# Side-chain swaps in a minibinder against a Nitrosopumilus output domain-containing protein

The target is a Nitrosopumilus output domain-containing protein from Thermoprotei, possibly just one domain of it.

Target sequence: MLEVTATDPCKEVLGKHEDVRLGVAKLLNSIAPWLFQVLNFHFKMKLGKDIVTLLINSPKEFYEALTKIYGELGAEMLIEVLDKKLRELKLVESPTQTLTYIIKYGEDREEICKLLLKIAEKT

Starting minibinder: SEDLEQLEAQLAKAERILRTARLSRRDRRAIRAIIKVLRAAVKALRKVEENGGEPSEETEEEYDELEEELAKLDPAFLIIVLEVFRREEENQ

The predicted pose of the binder on its target:
């Protein structure tokens, strides 16, 4: 069960959902110019949740859905490309914590939501 | 919808590149793979819009087709396609 507290960055993401969505779209589309639209549409229809909602509520489920599409190695490759782009933008600077770890294990929801806010601000 | 218009524009761009650009075998294969995904996505999204923007059991088959085409897509081809699109825009 996932909860949003009054000081939770994930509550802030919900209030800025469209700005976050546009930032995530720009990030994914920097890999391929249609990628966000295709994946977001697919997840919305198969899982009932858009990408941003899925990342807020269940990052592990997002990873598992990518794995169903691309296999585990393909999903990890895609997330590694995203990690590289985020580091180029200076949005991820940790030498020890990768985007793959954050999404795959999903234990720090607040860290993902903080990242989503940074993506919305930068893009 | 804006998503459908965007996908249709990207599909048309990919089809034009396939017809007109000189592409290596690798690049041509990646563009063909993306075209299959985009066609499936456009088909599925058009079906949803014909149904008033609501998913239904009739649209589920179109989504399964899109999922199948996505599963065939090598993720490395995404990077190749971006490079091809960027290169072709610079040559225009």
């Amino acid at each position: 069960m996932l909860e949003v507290t009054a000081t939770d960055p994930c509550k802030e993401v919900l209030g800025k959902h469209e700005d976050v969505r546009l930032g995530v779209a720009k990030l994914l589309n920097s890999i391929a110019p249609w990628l966000f639209q295709v994946l977001n549409f697919h997840f919305k229809m198969k899982l009932g949740k858009d990408i941003v909602t899925l990342l807020i509520n269940s990052p592990k489920e997002f990873y598992e859905a990518l794995t169903k599409i691309y296999g585990e190695l393909g999903a990890e490759m895609l997330i590694e490309v995203l990690d590289k782009k985020l580091r180029e933008l200076k949005l991820v600077e940790s030498p020890t914590q990768t985007l793959t770890y954050i999404i795959k294990y999903g234990e720090d929801r607040e860290e993902i939501c903080k990242l989503l806010l940074k993506i919305a601000e930068k893009t | 919808s804006e998503d459908l218009e965007q996908l249709e524009a990207q599909l048309a761009k990919a089809e034009r590149i396939l017809r007109t650009a000189r592409l290596s075998r690798r690049d041509r294969r990646a563009i063909r793979a993306i075209i299959k995904v985009l066609r499936a996505a456009v088909k599925a999204l058009r079906k949803v819009e014909e149904n008033g923007g609501e998913p239904s059991e009739e649209t589920e088959e179109e989504y399964d087709e899109l999922e199948e085409e996505l599963a065939k897509l090598d993720p490395a081809f995404l990077i190749i396609v971006l490079e091809v699109f960027r290169r072709e825009e610079e040559n225009q």

Every structure and binding effect here is a computational prediction, not a measurement.

## 1. P55->W

Binder P55 sits in the loop before helix 3, against target M45. P55->W yields a binder predicted to grip the target less firmly than the starting design, which remains the incumbent. The variant has no reliable docked structure. Tryptophan may be too bulky here, or the loop may need proline's rigidity.

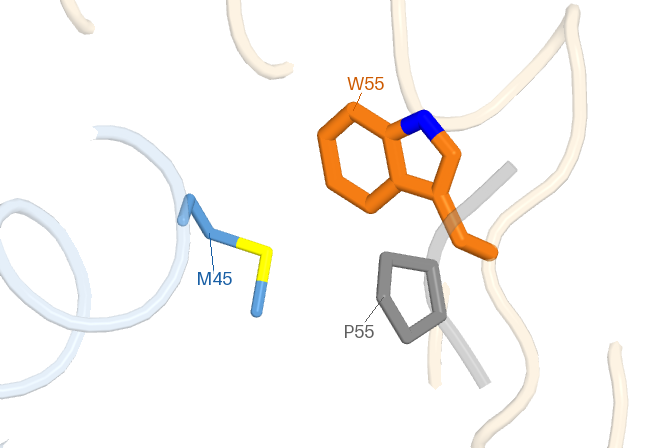
P55->W near target M45, with the old side chain gray, the new one orange and target residues blue. Dashes in these pictures mark polar contacts in a single prediction; only those that persist from model to model count as bonds in the text.

## 2. D64->K

Binder D64, on helix 3, makes no consistent target contact. Scored against the incumbent, the D64->K variant has equivalent predicted binding. Lysine finds no steady partner either, which probably explains why reversing the charge is tolerated. Elsewhere, binder D3 gains a salt bridge with target R21.

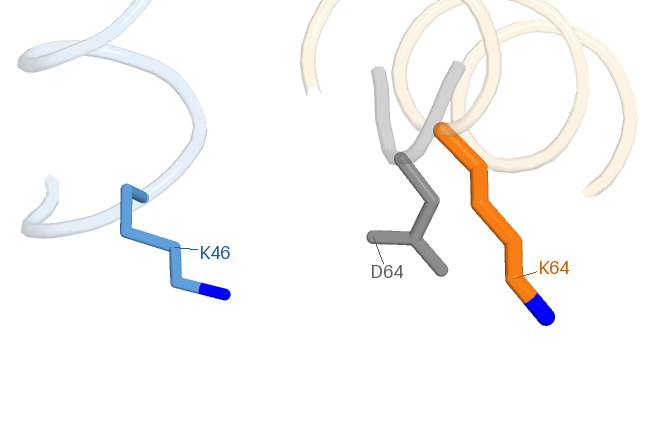
D64->K, shown with target K46.

## 3. D3->E

Binder D3 rests against target Q37 near the start of helix 1. The model estimates that D3->E leaves binding about the same. The longer acid trades that contact for a salt bridge with target K44, while binder P75 loses target M77. An exposed ion pair competes with water, so it may add little.

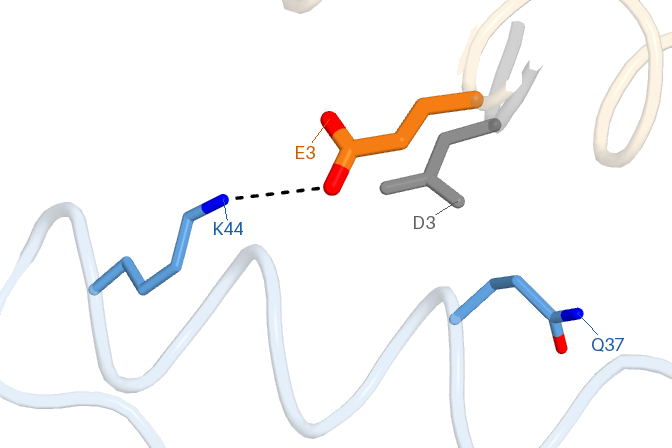
D3->E with target Q37 and K44.

## 4. L82->M

On helix 4, binder L82 lies against target I31. The modeled complex suggests that L82->M makes no real difference to binding. Methionine keeps that contact, though binder L78 loses target L35. One greasy side chain seems to stand in for the other.

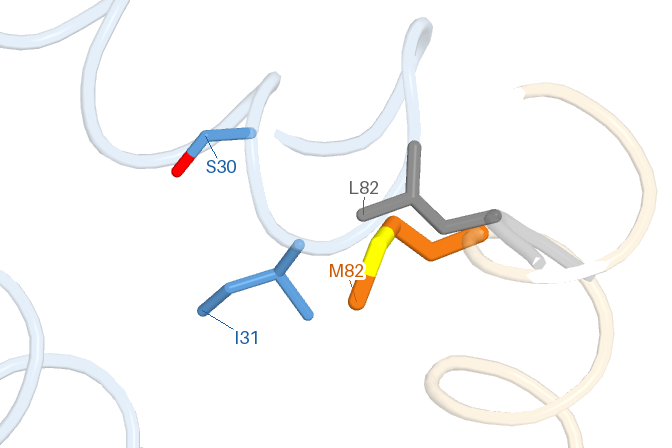
L82->M beside target S30 and I31.

## 5. Q6->T

Binder Q6, on helix 1, only grazes target P33 and Q37. Q6->T gives a binder expected to hold the target about as firmly as the incumbent does. Threonine settles against Q37, apparently too modest a contact to matter.

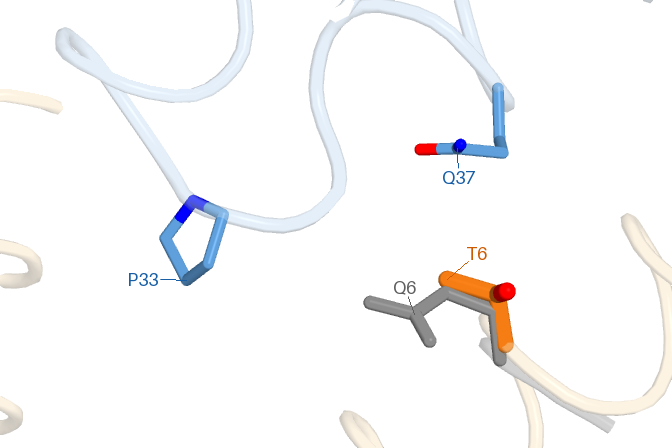
Q6->T with target P33 and Q37.

## 6. L82->N

This swap puts a small amide in place of binder L82, the leucine touching target I31. The variant's predicted binding is judged better, and it becomes the incumbent. Asparagine still touches I31 and adds a hydrogen bond to the backbone of target S30. Neither leucine nor methionine has a side chain suited to that bond, so satisfying a backbone polar group is the likely benefit.

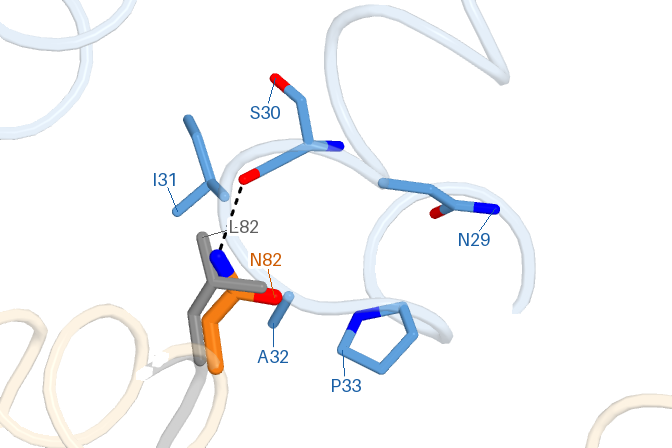
L82->N alongside target N29, S30, I31, A32 and P33.

## 7. T59->V

Binder T59, on helix 3, just brushes target M45. By the model's estimate, T59->V has essentially no effect on binding. The similarly shaped valine is just as distant, so its extra hydrophobicity probably goes unused. Binder E67 also loses contact with target H42.

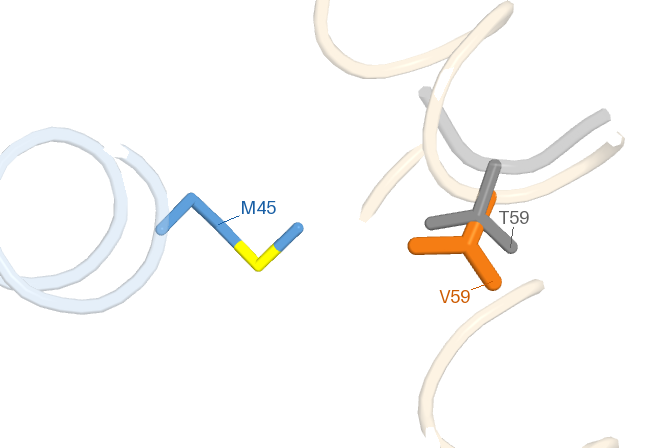
T59->V near target M45.

## 8. L38->Q

Binder L38, on helix 2, presses against target W34. The modeled complex suggests that L38->Q loosens binding relative to the incumbent.

Glutamine still reaches W34, but binder Q10 loses that ring and binder L78 loses target L35. Binder Q6 also shifts its hydrogen bond from the backbone of target P33 to Q37. A polar amide is probably a poor replacement for leucine in the packing around the tryptophan.

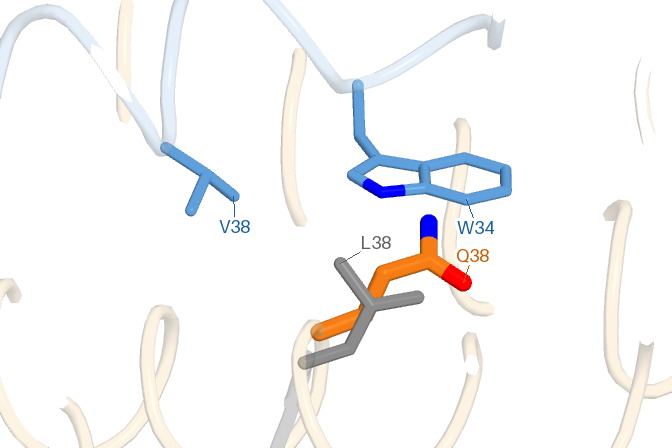
L38->Q with target W34 and V38.

## 9. E67->I

Binder E67, on helix 3, touches target H42 and forms a salt bridge with target K46. E67->I yields a binder with a weaker predicted grip than the incumbent's.

Isoleucine keeps the H42 contact but cannot pair with lysine, which is the likeliest cost. Other contacts shift too: binder L70 moves from target H42 to I69, binder Q6 loses its bond to the target backbone, and binder L78 loses target L35.

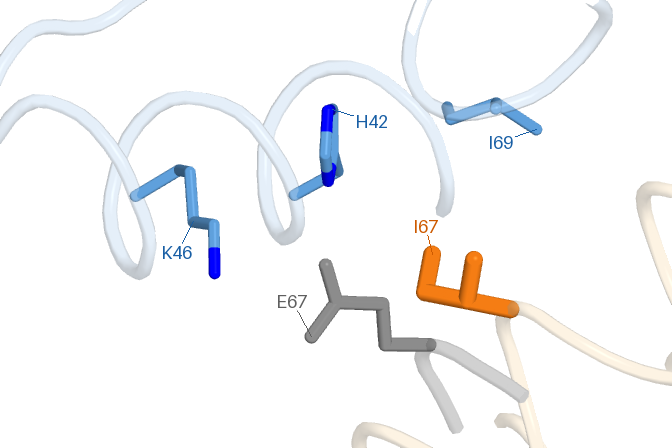
E67->I with target H42, K46 and I69.

## 10. L73->I

Binder L73, in the loop before helix 4, skims target W34 and Y70. Against the incumbent, the L73->I variant's computed binding comes out equivalent. Isoleucine skims only Y70, while binder L70 picks up target I69 and binder N82 picks up target A32. The exact shape of this marginal contact seems unimportant.

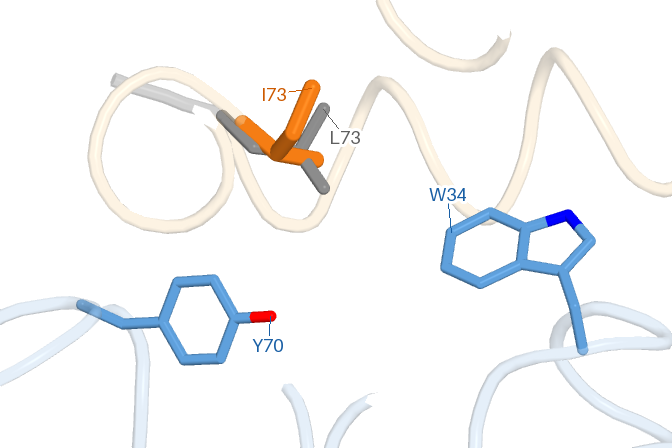
L73->I near target W34 and Y70.

## 11. A41->W

Binder A41, on helix 2, makes faint contact with target V38. The model estimates that A41->W sharply diminishes binding. No dependable pose emerges. A faint contact need not mean spare room, and the big indole ring probably cannot fit between the helix and the target.

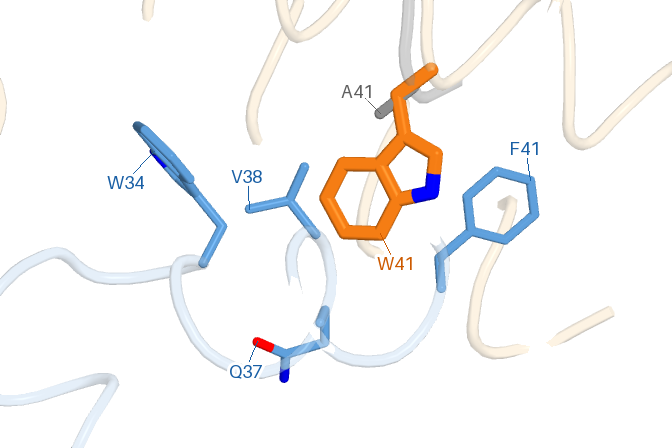
A41->W with target W34, Q37, V38 and F41.

## 12. L70->G

Binder L70, on helix 3, nestles against target V38 and H42. The modeling suggests that L70->G loosens binding greatly, and it cannot place the binder with confidence. Removing the side chain probably leaves a gap, and glycine also tends to destabilize helices.

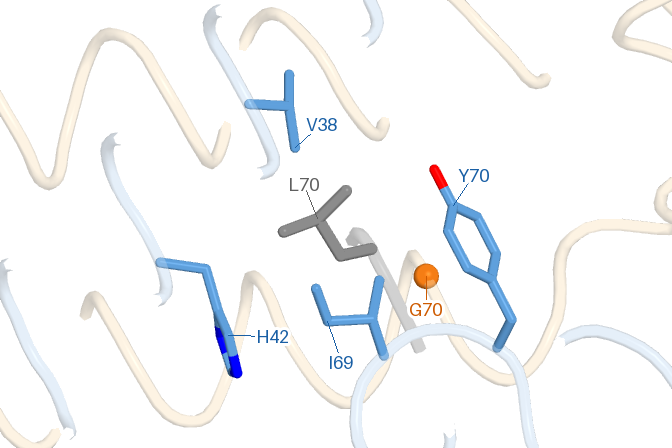
L70->G with target V38, H42, I69 and Y70.

## 13. L70->R

Here the same binder leucine, against target V38 and H42, becomes arginine. L70->R produces a binder predicted to grip far less firmly than the incumbent. Again there is no trustworthy pose. Arginine may be too long for the site, or its charge too costly to bury.

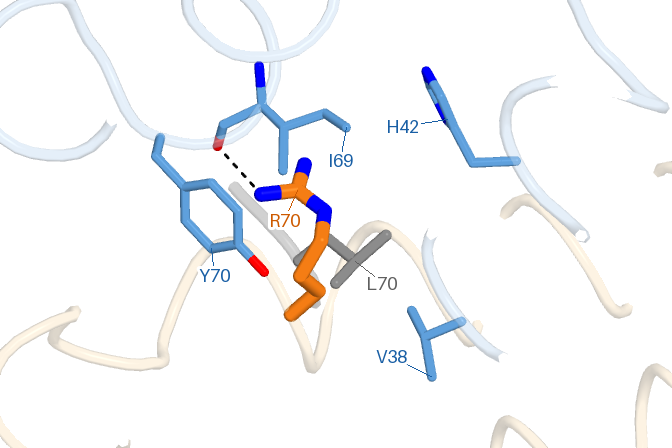
L70->R with target V38, H42, I69 and Y70.

## 14. L7->Q

Binder L7, on helix 1, leans on target Q37. The L7->Q variant's predicted binding is judged much worse than the incumbent's. Its docking is uncertain, so there are no new contacts to interpret. Although its partner is polar, leucine may supply nonpolar packing that holds helix 1 in place.

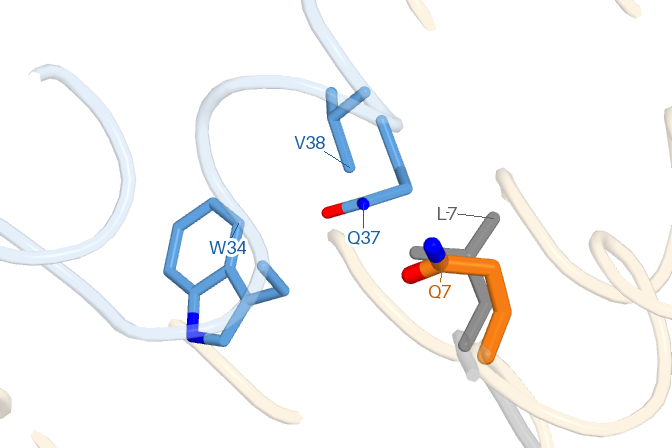
L7->Q, laid onto the earlier design's pose, with target W34, Q37 and V38.

## 15. L7->Y

This swap replaces binder L7, the leucine on target Q37, with an aromatic ring. The model estimates that L7->Y greatly reduces binding, and it finds no convincing arrangement. Taken with glutamine, this suggests that the position needs both leucine's nonpolar character and its moderate size.

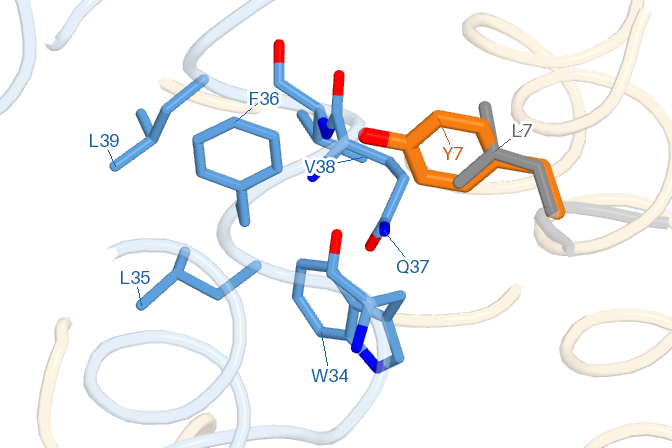
L7->Y, laid onto the earlier design's pose, with target W34 through L39.

## 16. Q6->H

In the incumbent, binder Q6 hydrogen-bonds to the backbone of target P33 and touches target Q37. The modeled complex suggests that Q6->H tightens binding, so the new incumbent carries H6 along with N82.

Histidine keeps both interactions, and binder N82 gains contact with target A32. The contacts don't clearly explain the gain. Perhaps the ring holds the backbone bond more rigidly than glutamine, while threonine was too short to make it.

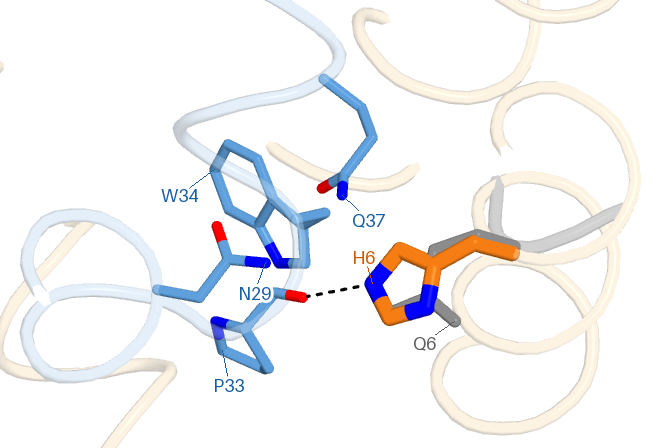
Q6->H with target N29, P33, W34 and Q37.

## 17. Y63->N

Binder Y63, on helix 3, lies against target H42 and M45 and hydrogen-bonds to both the side chain and backbone of H42. Y63->N yields a binder expected to grip about as firmly as the incumbent, and the swap is not kept.

Asparagine retains these contacts except the backbone bond. Binder D64 gains a salt bridge with target K46, and binder L66 and L70 reach target V38 and I69, respectively. Meanwhile, binder P55 loses target M45, binder L78 loses target L78, and binder N82 loses its bond to the target's I31 backbone. The gains and losses may simply cancel.

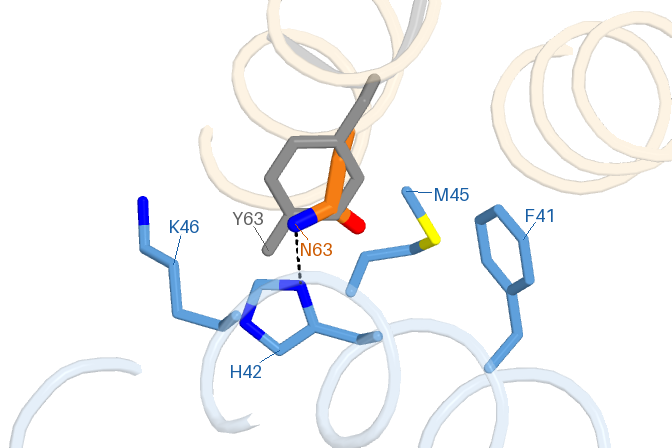
Y63->N with target F41, H42, M45 and K46.

## 18. L45->F

Binder L45, on helix 2, sits against target F41. The L45->F variant is rated level with the incumbent in predicted binding. Phenylalanine meets the same partner, suggesting that either hydrophobic side chain covers F41 adequately.

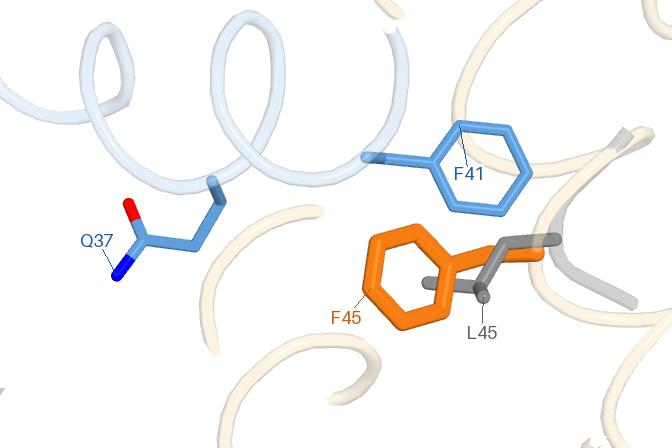
L45->F with target Q37 and F41.

## 19. L70->Q

This swap puts a neutral amide at binder L70, which touches target V38 and H42. The model estimates that L70->Q boosts binding by a large margin, making this variant the incumbent.

Glutamine instead lies against target I69 and Y70 and hydrogen-bonds to Y70. Binder L7, Y63 and L66 gain target W34, F41 and H42, respectively, while binder P55, P75 and L78 lose target M45, M77 and L35. Glutamine plausibly fills space that glycine leaves empty, avoids arginine's length and charge, and offers a bond that leucine cannot.

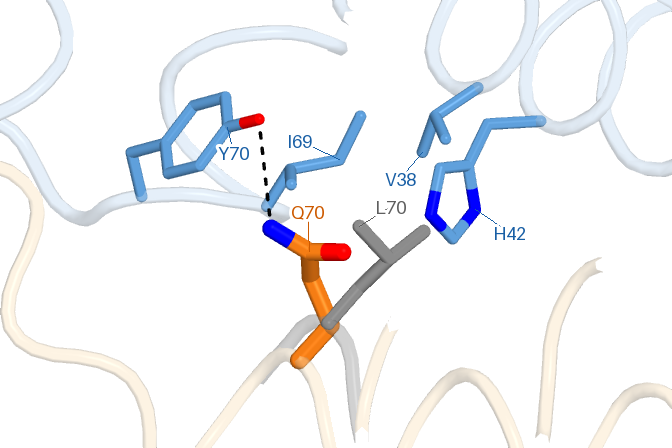
L70->Q with target V38, H42, I69 and Y70.

## What this target wants from a binder

The best design overall carries L82->N, Q6->H and L70->Q. It is predicted to bind far better than the start, with a confidently modeled interface.

Final sequence: SEDLEHLEAQLAKAERILRTARLSRRDRRAIRAIIKVLRAAVKALRKVEENGGEPSEETEEEYDELEEEQAKLDPAFLIIVNEVFRREEENQ

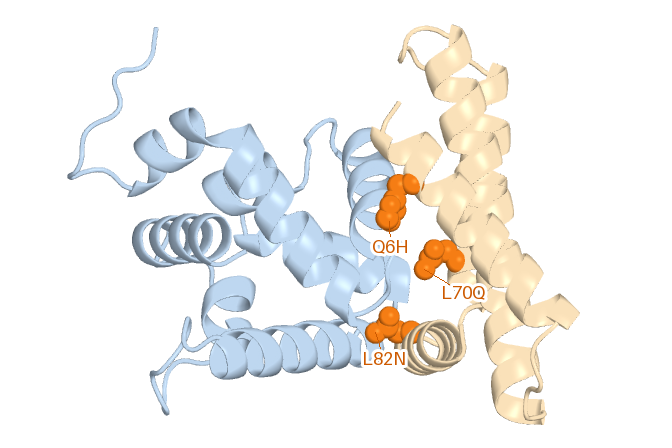
The whole final complex, with the target pale blue, the binder pale orange and side chains that differ from the start as orange spheres.

The predictions favor largely nonpolar cover for the target's exposed aromatics. Binder L7, Q10, I34, L38, L78, V81 and F85 surround target W34, while binder A44, L45, V48, Y63 and L66 cover target F41. Of these, positions 7 and 38 do best with leucine among the residues tried, while 45 also accepts phenylalanine and 63 accepts asparagine.

Around that packing, they favor polar side chains with a definite partner. Binder N82 bonds to the backbone of target S30 and I31, binder H6 to the backbone of target P33, and binder Q70 to target Y70. An acid at binder position 67 pairs with target K46.

On the binder, the models argue against tryptophan at 41 or 55, glutamine at 7 or 38, tyrosine at 7, glycine or arginine at 70, and losing the acid at 67. The swaps tried at peripheral positions 3, 59, 64 and 73 make little predicted difference.